# Mutations in an antibody Fv modelled against Cas6

The target was the CRISPR-associated endoribonuclease Cas6 from Clostridioides difficile.

Target sequence: MHKEHEIKENGVIFKTMSPIIVKNKEGKYLDVEDSNYIECLNYIANLTLESIRGSGLRKPLEFIPLNFKKRVLKEKIRGFKEREFYYINAYAGTFFLKGDMEDLNALYKMGIGYRRTENAGMVDILK

Starting Fv, numbered sequentially along each chain: VH: QVQLQQPGAELVKPGASVKLSCKASGYLNGYVNMHWVKQRPGHGLEWIGEIYPYRGTTNYNEKIQKKATLTADKSSSTAFMQLSSLTSEDSAVYYCARPVGNPVMGVWGAGTTVTVSS VL: DILLTQSPAILSVSPGERVSFSCRASQSVRFLLHWYQQRTNGSPRLLIKYATQSVSGIPSRFSGSGSGTDFTLSINSVESEDIANYYCQQNFSDRATFGSGTKLEIK

Computed backbone of the complex, before any changes:
Amino acid sequence: MHKEHEIKENGVIFKTMSPIIVKNKEGKYLDVEDSNYIECLNYIANLTLESIRGSGLRKPLEFIPLNFKKRVLKEKIRGFKEREFYYINAYAGTFFLKGDMEDLNALYKMGIGYRRTENAGMVDILK
Amino acid sequence: QVQLQQPGAELVKPGASVKLSCKASGYLNGYVNMHWVKQRPGHGLEWIGEIYPYRGTTNYNEKIQKKATLTADKSSSTAFMQLSSLTSEDSAVYYCARPVGNPVMGVWGAGTTVTVSS
Amino acid sequence: DILLTQSPAILSVSPGERVSFSCRASQSVRFLLHWYQQRTNGSPRLLIKYATQSVSGIPSRFSGSGSGTDFTLSINSVESEDIANYYCQQNFSDRATFGSGTKLEIK
Repeated sequence: MHKEHEIKENGVIFKTMSPIIVKNKEGKYLDVEDSNYIECLNYIANLTLESIRGSGLRKPLEFIPLNFKKRVLKEKIRGFKEREFYYINAYAGTFFLKGDMEDLNALYKMGIGYRRTENAGMVDILK
Repeated sequence: QVQLQQPGAELVKPGASVKLSCKASGYLNGYVNMHWVKQRPGHGLEWIGEIYPYRGTTNYNEKIQKKATLTADKSSSTAFMQLSSLTSEDSAVYYCARPVGNPVMGVWGAGTTVTVSS
Repeated sequence: DILLTQSPAILSVSPGERVSFSCRASQSVRFLLHWYQQRTNGSPRLLIKYATQSVSGIPSRFSGSGSGTDFTLSINSVESEDIANYYCQQNFSDRATFGSGTKLEIK
């Protein structure tokens, strides 16, 4: 998909095209109401930007869920019997994201959160 | 639970400088801004600026004479504001404030009262 | 910078009355408008975030409404402990600004 929009404001309303996954350093998949959700969202966004451009976030992201609902994902444990699964807390819907324009444009292109290489966390501009 | 500790008072002479501290308890990973707010007696709240400790970058209120220099020390979870060339107009309470979660000033220090007198 | 104009400067009401505080922005701040209470000799305390959102530990008598340029803080039944100054604040722009404040007095 060719994204031709350029974000020219410091805040954007996004719609998820795939669920956003946020995970802490201990490997727990977070709920949006977890006290460290936004800090962990910022952490992975920082790593994303370091990976693609050599430097992290220029300023902290402000993340405000709007119509942002839990989508529990069921994943098979590889190498185990079929009935062994684990569950991933993920979220889909709309949210407001505020930050540096360059950071927002990069995240718009690369996606937000964990497992972006598996197409999680893809977003489109709603407004 | 985040708390911000500020010294209660500073008495300084005109023309001098003072360095105010704001120590965060419980948590400071550098990815959260620290804000500074001035309040003169009988006046409202005036935003001075903010610091992003991760990059050391600052953002100041451009509509006031630059008196403040913001710094932070992640290892001690302490933010600092140096006020220079003090005059009686700089006598005020100076608050630090920071977010919990989203960047809204949800936690405030008790403030440091700076008195500039001869 | 975005100017926040609060009106009136002073509200004088009786206990149990409903009171509303007005904050108007010189340009749209969307919903990035927050309300603070400051009692005499106290630090500011966050009451309402993002125009309408409740804050943990704040009495339910406080509520917020509005978006864009016009915002209202309401107390549906004023109590004596509500004597304070009230400030709105925006962070939509890169530089935060505070309103001039409204003082609440209990008659």

All structures and effects were computed, and none was measured experimentally.

## Trial 1: heavy-chain Y31N, light-chain F31Q

Mutating Y to N at heavy-chain position 31 and F to Q at light-chain position 31 lowered predicted binding. The tyrosine had rested against target N46, and the phenylalanine against target I64 and F96. Their smaller, polar replacements only grazed the target, suggesting that lost aromatic packing was costly.

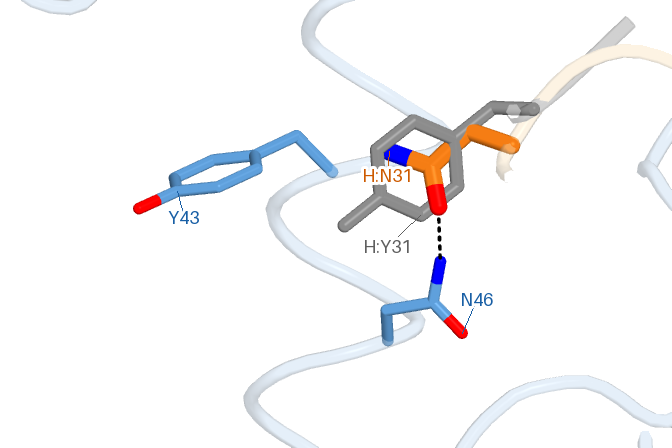
Heavy-chain Y31N beside target Y43 and N46, with the old side chain gray, the new one orange and target residues blue. Here and below, any dashes link polar atoms that lie close in one sampled model; only those that persist from model to model count as bonds in the text.

## Trial 2: heavy-chain L28N and V104Y

With heavy-chain L to N at position 28 and V to Y at position 104, predicted affinity rose, and both mutations were carried forward. Neither position had made steady contact, and afterwards only N28 brushed target E39. The benefit may have been indirect: in CDR-H1, N29 gained packing and a backbone hydrogen bond with target E39, while Y31 reached target N42.

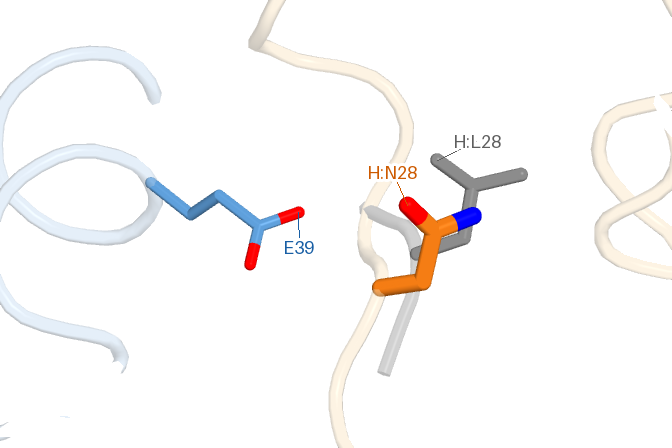
Heavy-chain L28N near target E39, with the old binder overlaid on the new pose.

## Trial 3: heavy-chain Y31N, light-chain D94A

The complex bearing Y to N at heavy-chain position 31 and D to A at light-chain position 94 was predicted to be much looser than with the running best. Y31 had lain along target helix residues N42, Y43 and N46, whereas asparagine kept only N42. Alanine lost the aspartate's hydrogen bond to target N10 and salt bridge to target K59. Either loss could have contributed.

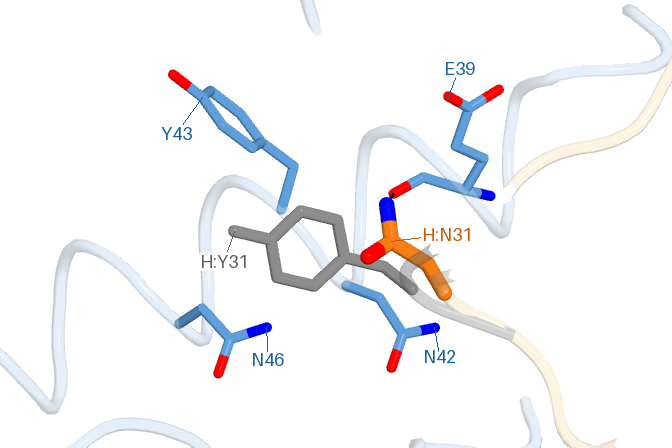
Heavy-chain Y31N with target E39, N42, Y43 and N46.

## Trial 4: heavy-chain N33W and Y54G

Heavy-chain N to W at position 33 and Y to G at position 54 made for a worse predicted binder. Tryptophan extended the contact at target P60 to K59, but glycine gave up packing on target N46 and a hydrogen bond to target E50. Light-chain Y50 also lost its hydrogen bond to target E62. These losses apparently outweighed the added packing.

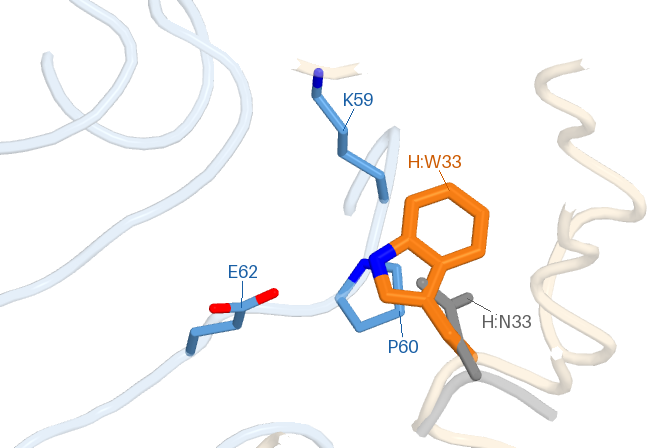
Heavy-chain N33W with target K59, P60 and E62.

## Trial 5: light-chain Q53V and F92R

Mutating light-chain Q to V at position 53 and F to R at position 92 left predicted binding about the same, and neither was kept. Valine lost a glancing contact with target I64 and P65. Residue 92, previously just grazing target N10 and K98, hydrogen-bonded to N10 through its backbone. Both side chains seemed peripheral.

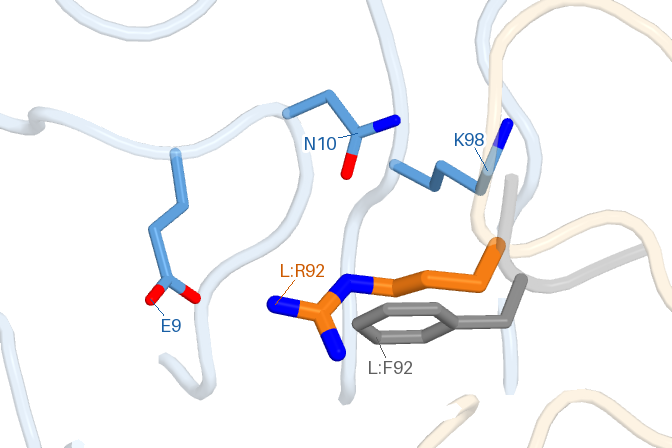
Light-chain F92R with target E9, N10 and K98.

## Trial 6: heavy-chain R98Q, light-chain D94V

With R to Q at heavy-chain position 98 and D to V at light-chain position 94, predicted affinity fell sharply. Glutamine lost the arginine's salt bridge to target E39, and valine merely skimmed target N10 and K59. Neither neutral residue could form an ion pair, which plausibly explained the drop. Heavy-chain N29 also lost its hydrogen bonds to target E39.

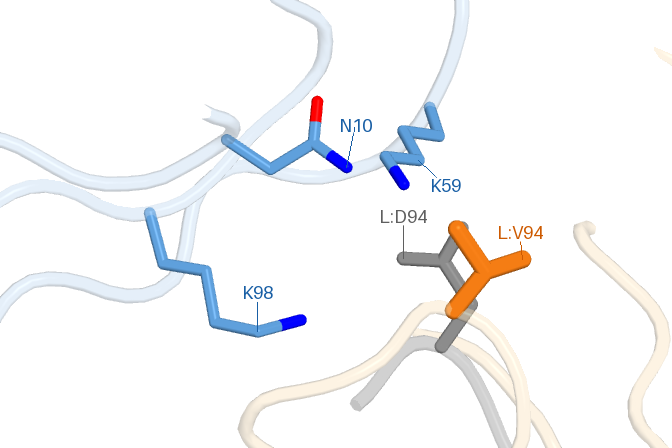
Light-chain D94V with target N10, K59 and K98.

## Trial 7: heavy-chain Y31F and V32L

The complex bearing heavy-chain Y to F at position 31 and V to L at position 32 was predicted to be looser than with the running best. Phenylalanine retained target Y43 and N46 but not N42. Leucine, although larger, lost the valine's packing on target I38 and E39. Heavy-chain Y27 also lost its packing, suggesting a poorer fit of CDR-H1 against the helix.

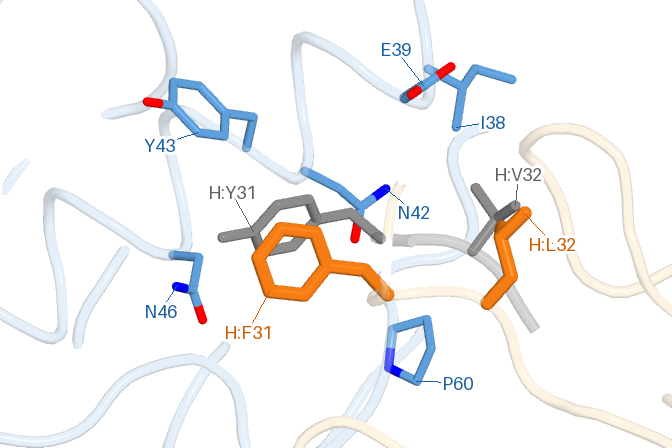
Heavy-chain Y31F and V32L with target I38, E39, N42, Y43, N46 and P60.

## Trial 8: heavy-chain Y31N and Y52I

Heavy-chain Y to N at position 31 and Y to I at position 52 made for a much worse predicted binder. N31 had no steady hold on the helix that the tyrosine had covered. In CDR-H2, Y52 had spanned target loop residues R58, K59 and P60, while isoleucine reached only P60. A flat ring probably covered this loop better than a branched side chain.

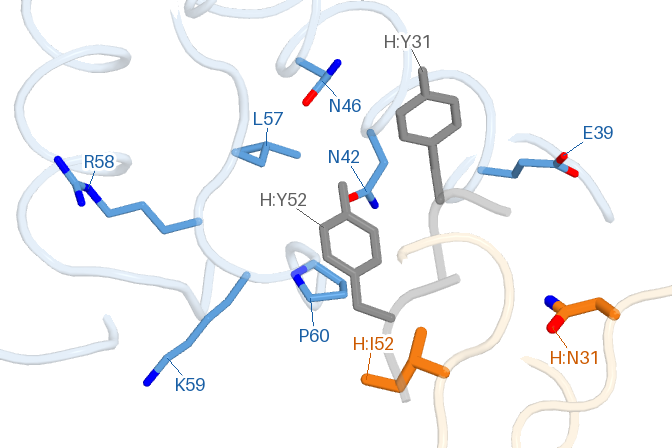
Heavy-chain Y52I and Y31N with target E39, N42, N46 and L57 to P60.

## Trial 9: heavy-chain Y27N and Y52N

Mutating Y to N at both heavy-chain positions 27 and 52 greatly lowered predicted binding. Y27 had packed against target N36, E39 and C40, and Y52 against target R58 to P60. Neither short, polar replacement held any steady contact, so the two effects could not be separated.

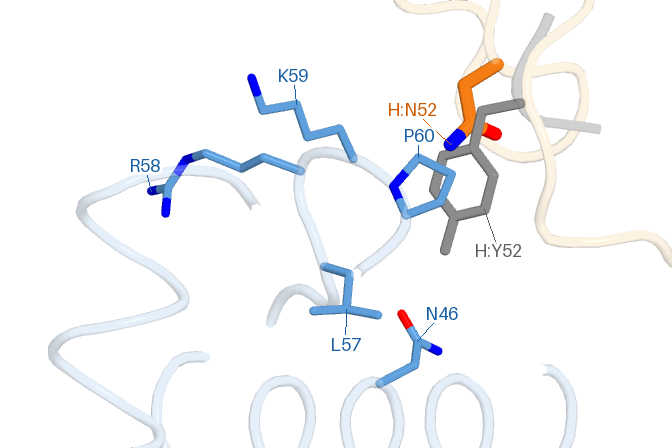
Heavy-chain Y52N with target N46 and L57 to P60.

## Trial 10: heavy-chain R98S, light-chain D94N

With R to S at heavy-chain position 98 and D to N at light-chain position 94, predicted affinity dropped steeply. Serine lost the salt bridge to target E39. Asparagine still hydrogen-bonded to target N10 and K59, but without the aspartate's charge. Hydrogen bonds alone apparently could not compensate for losing both ion pairs.

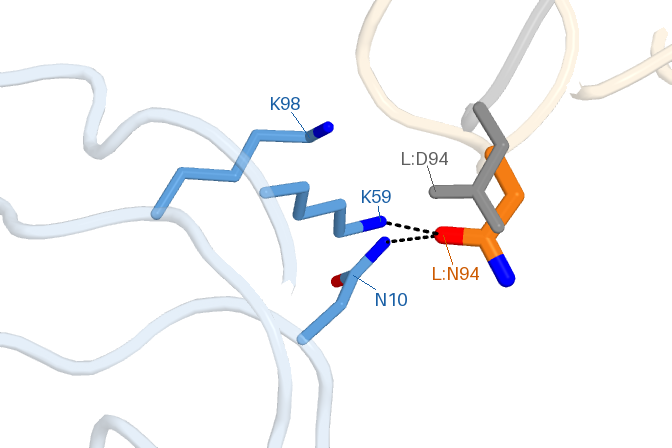
Light-chain D94N with target N10, K59 and K98.

## Trial 11: heavy-chain N33F and P103A

The complex bearing heavy-chain N to F at position 33 and P to A at position 103 was predicted to be tighter than with the running best, and both mutations were kept. Phenylalanine added target K59 to the existing P60 contact, perhaps suiting their nonpolar carbons. Position 103 made no steady contact before or after. Tryptophan had made the same contacts in trial 4, so ring size or the accompanying mutations may have accounted for the difference.

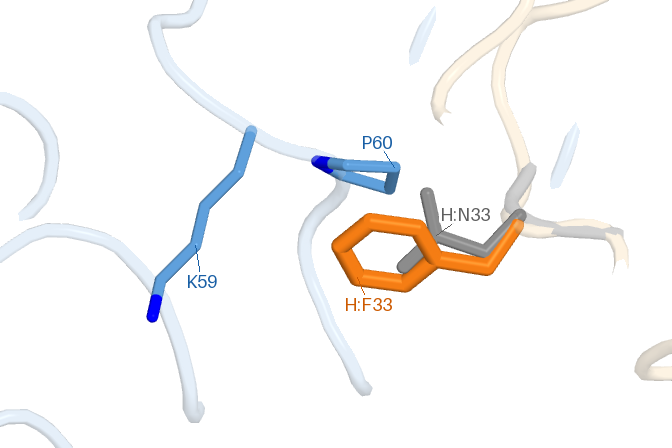
Heavy-chain N33F with target K59 and P60.

## Trial 12: heavy-chain Y27S and Y104L

Heavy-chain Y to S at position 27 and Y to L at position 104 made for an essentially unchanged predicted binder, and neither was kept. Packing by Y27 on target N36, E39 and C40, and by Y104 on target E62, dwindled to faint contacts. Both rings seemed dispensable here, pointing toward position 52 as the larger problem in trial 9.

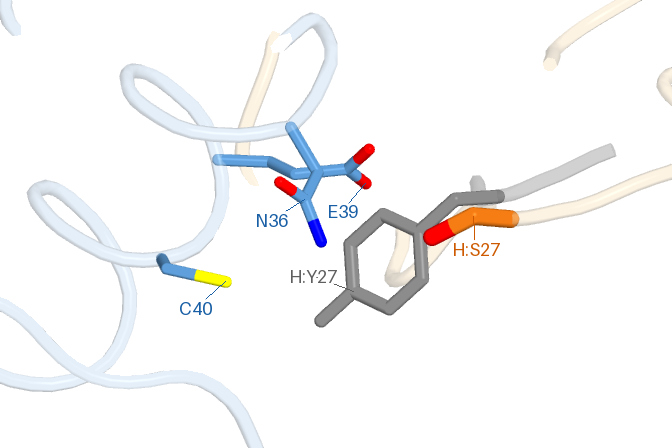
Heavy-chain Y27S with target N36, E39 and C40.

## Trial 13: heavy-chain N29F and F33Y, light-chain Y50I

Mutating heavy-chain N to F at position 29 and F to Y at position 33, with light-chain Y to I at position 50, lowered predicted binding markedly. F29 lost the asparagine's hydrogen bonds and packing with target E39. Y33 kept target P60 but not K59. I50 still touched target I64 but, lacking a hydroxyl, lost the hydrogen bond to target E62. No single loss could be blamed.

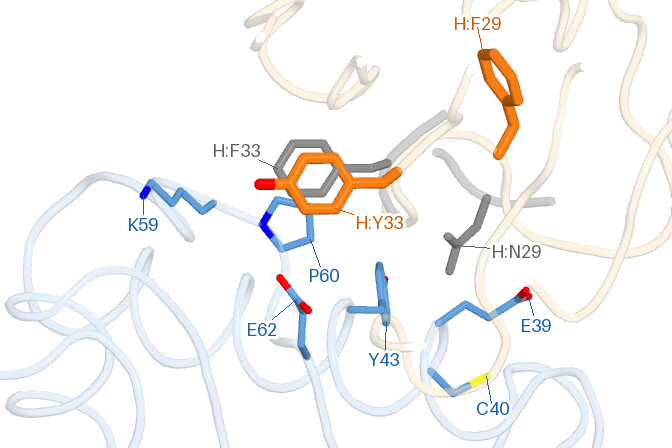
Heavy-chain F33Y and N29F with target E39, C40, Y43, K59, P60 and E62.

## Trial 14: heavy-chain Y52L, light-chain F92M

With Y to L at heavy-chain position 52 and F to M at light-chain position 92, predicted affinity fell. Methionine, like phenylalanine, only brushed the target near K98. Leucine kept target P60 but gave up R58 and K59, as isoleucine had, making the missing ring the likelier cause.

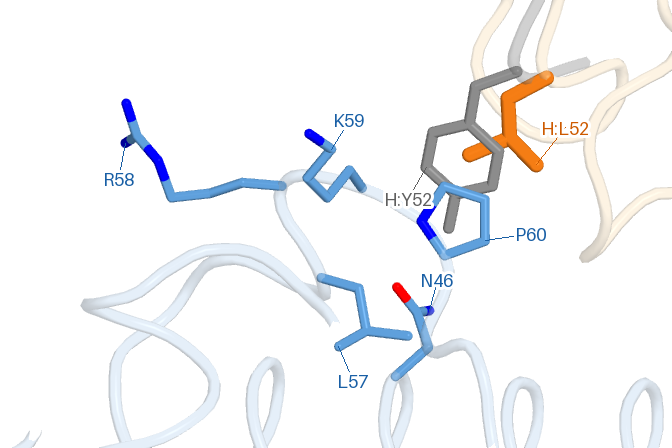
Heavy-chain Y52L with target N46 and L57 to P60.

## Trial 15: heavy-chain N29F and R55K

The complex bearing heavy-chain N to F at position 29 and R to K at position 55 was predicted to be far looser than with the running best. F29 again lost contact with target E39. Arginine had hydrogen-bonded to the backbone of target L57 and packed on R58, whereas lysine bonded to target S55 instead. Preserving the charge did not preserve the contacts.

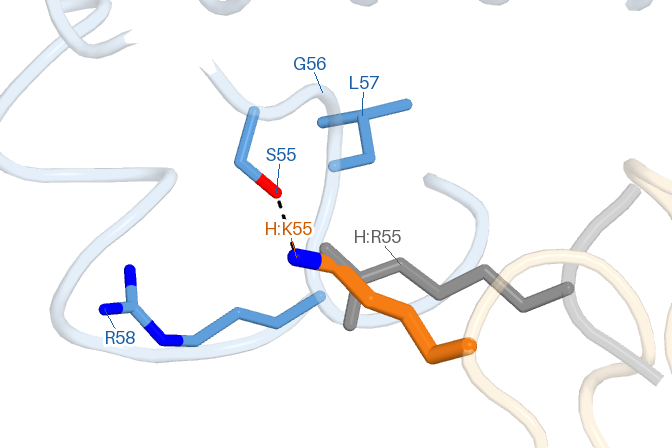
Heavy-chain R55K with target S55, G56, L57 and R58.

## Trial 16: heavy-chain Y52F, Y54I and G101F

Heavy-chain Y to F at position 52, Y to I at position 54 and G to F at position 101 made for a better predicted binder, and all were kept. F52 retained target R58 to P60 and added L57, so the hydroxyl seemed unnecessary. I54 lost the hydrogen bond to target E50. In CDR-H3, F101 preserved glycine's backbone hydrogen bond with target S35 and added packing on target D34 and S35. The broader ring contacts may together have outweighed the lost bond.

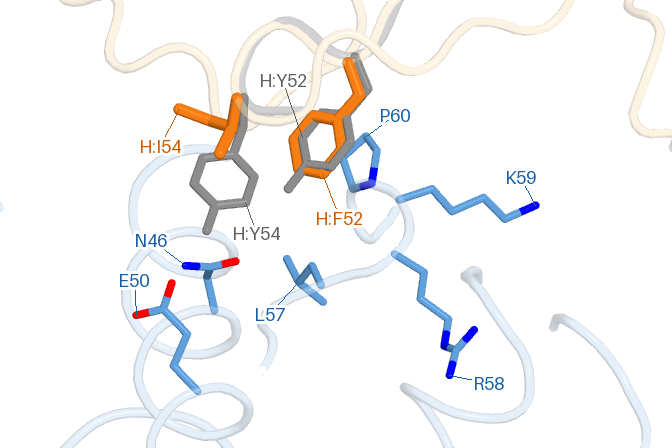
Heavy-chain Y52F and Y54I with target N46, E50 and L57 to P60.

## Final design

The best design came from trial 16 and was predicted to bind far better than the start, with a confidently modelled interface. It carried heavy-chain L28N, N33F, Y52F, Y54I, G101F, P103A and V104Y, with an unchanged light chain.

Final sequence: VH: QVQLQQPGAELVKPGASVKLSCKASGYNNGYVFMHWVKQRPGHGLEWIGEIFPIRGTTNYNEKIQKKATLTADKSSSTAFMQLSSLTSEDSAVYYCARPVFNAYMGVWGAGTTVTVSS VL: DILLTQSPAILSVSPGERVSFSCRASQSVRFLLHWYQQRTNGSPRLLIKYATQSVSGIPSRFSGSGSGTDFTLSINSVESEDIANYYCQQNFSDRATFGSGTKLEIK

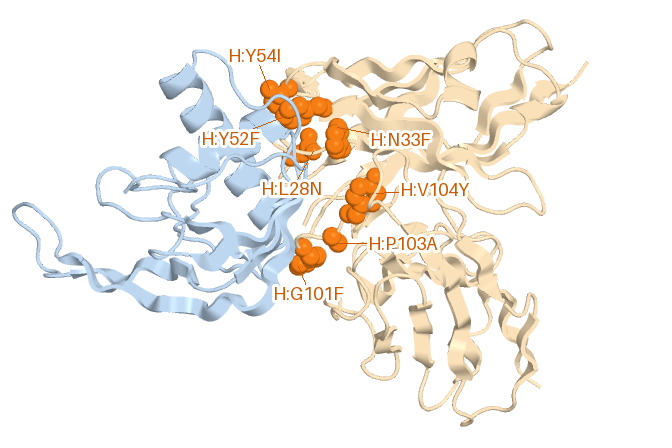
The final complex, with the target pale blue, the binder pale orange and side chains differing from the start as orange spheres.

## What the predictions favor

Because mutations were always combined, preferences at single positions remained inferences. The predictions favored aromatic packing: heavy-chain F33 and F52 on the target's L57 to P60 loop, Y31 on its N42, Y43 and N46, and F101 on its D34 and S35, along with light-chain F31 on target I64 and F96.

Around target E39, they favored heavy-chain N29 for hydrogen bonding, a compact V32 and a positive R98. Elsewhere they favored light-chain D94 opposite target K59, the light-chain Y50 hydroxyl at target E62, and heavy-chain R55 along the target loop backbone.

Changes to avoid were replacing the ring at heavy-chain position 31 or 52 with a nonaromatic side chain, placing phenylalanine at heavy-chain position 29, and neutralizing the salt bridges. Heavy-chain positions 27 and 104 and light-chain positions 53 and 92 appeared more tolerant.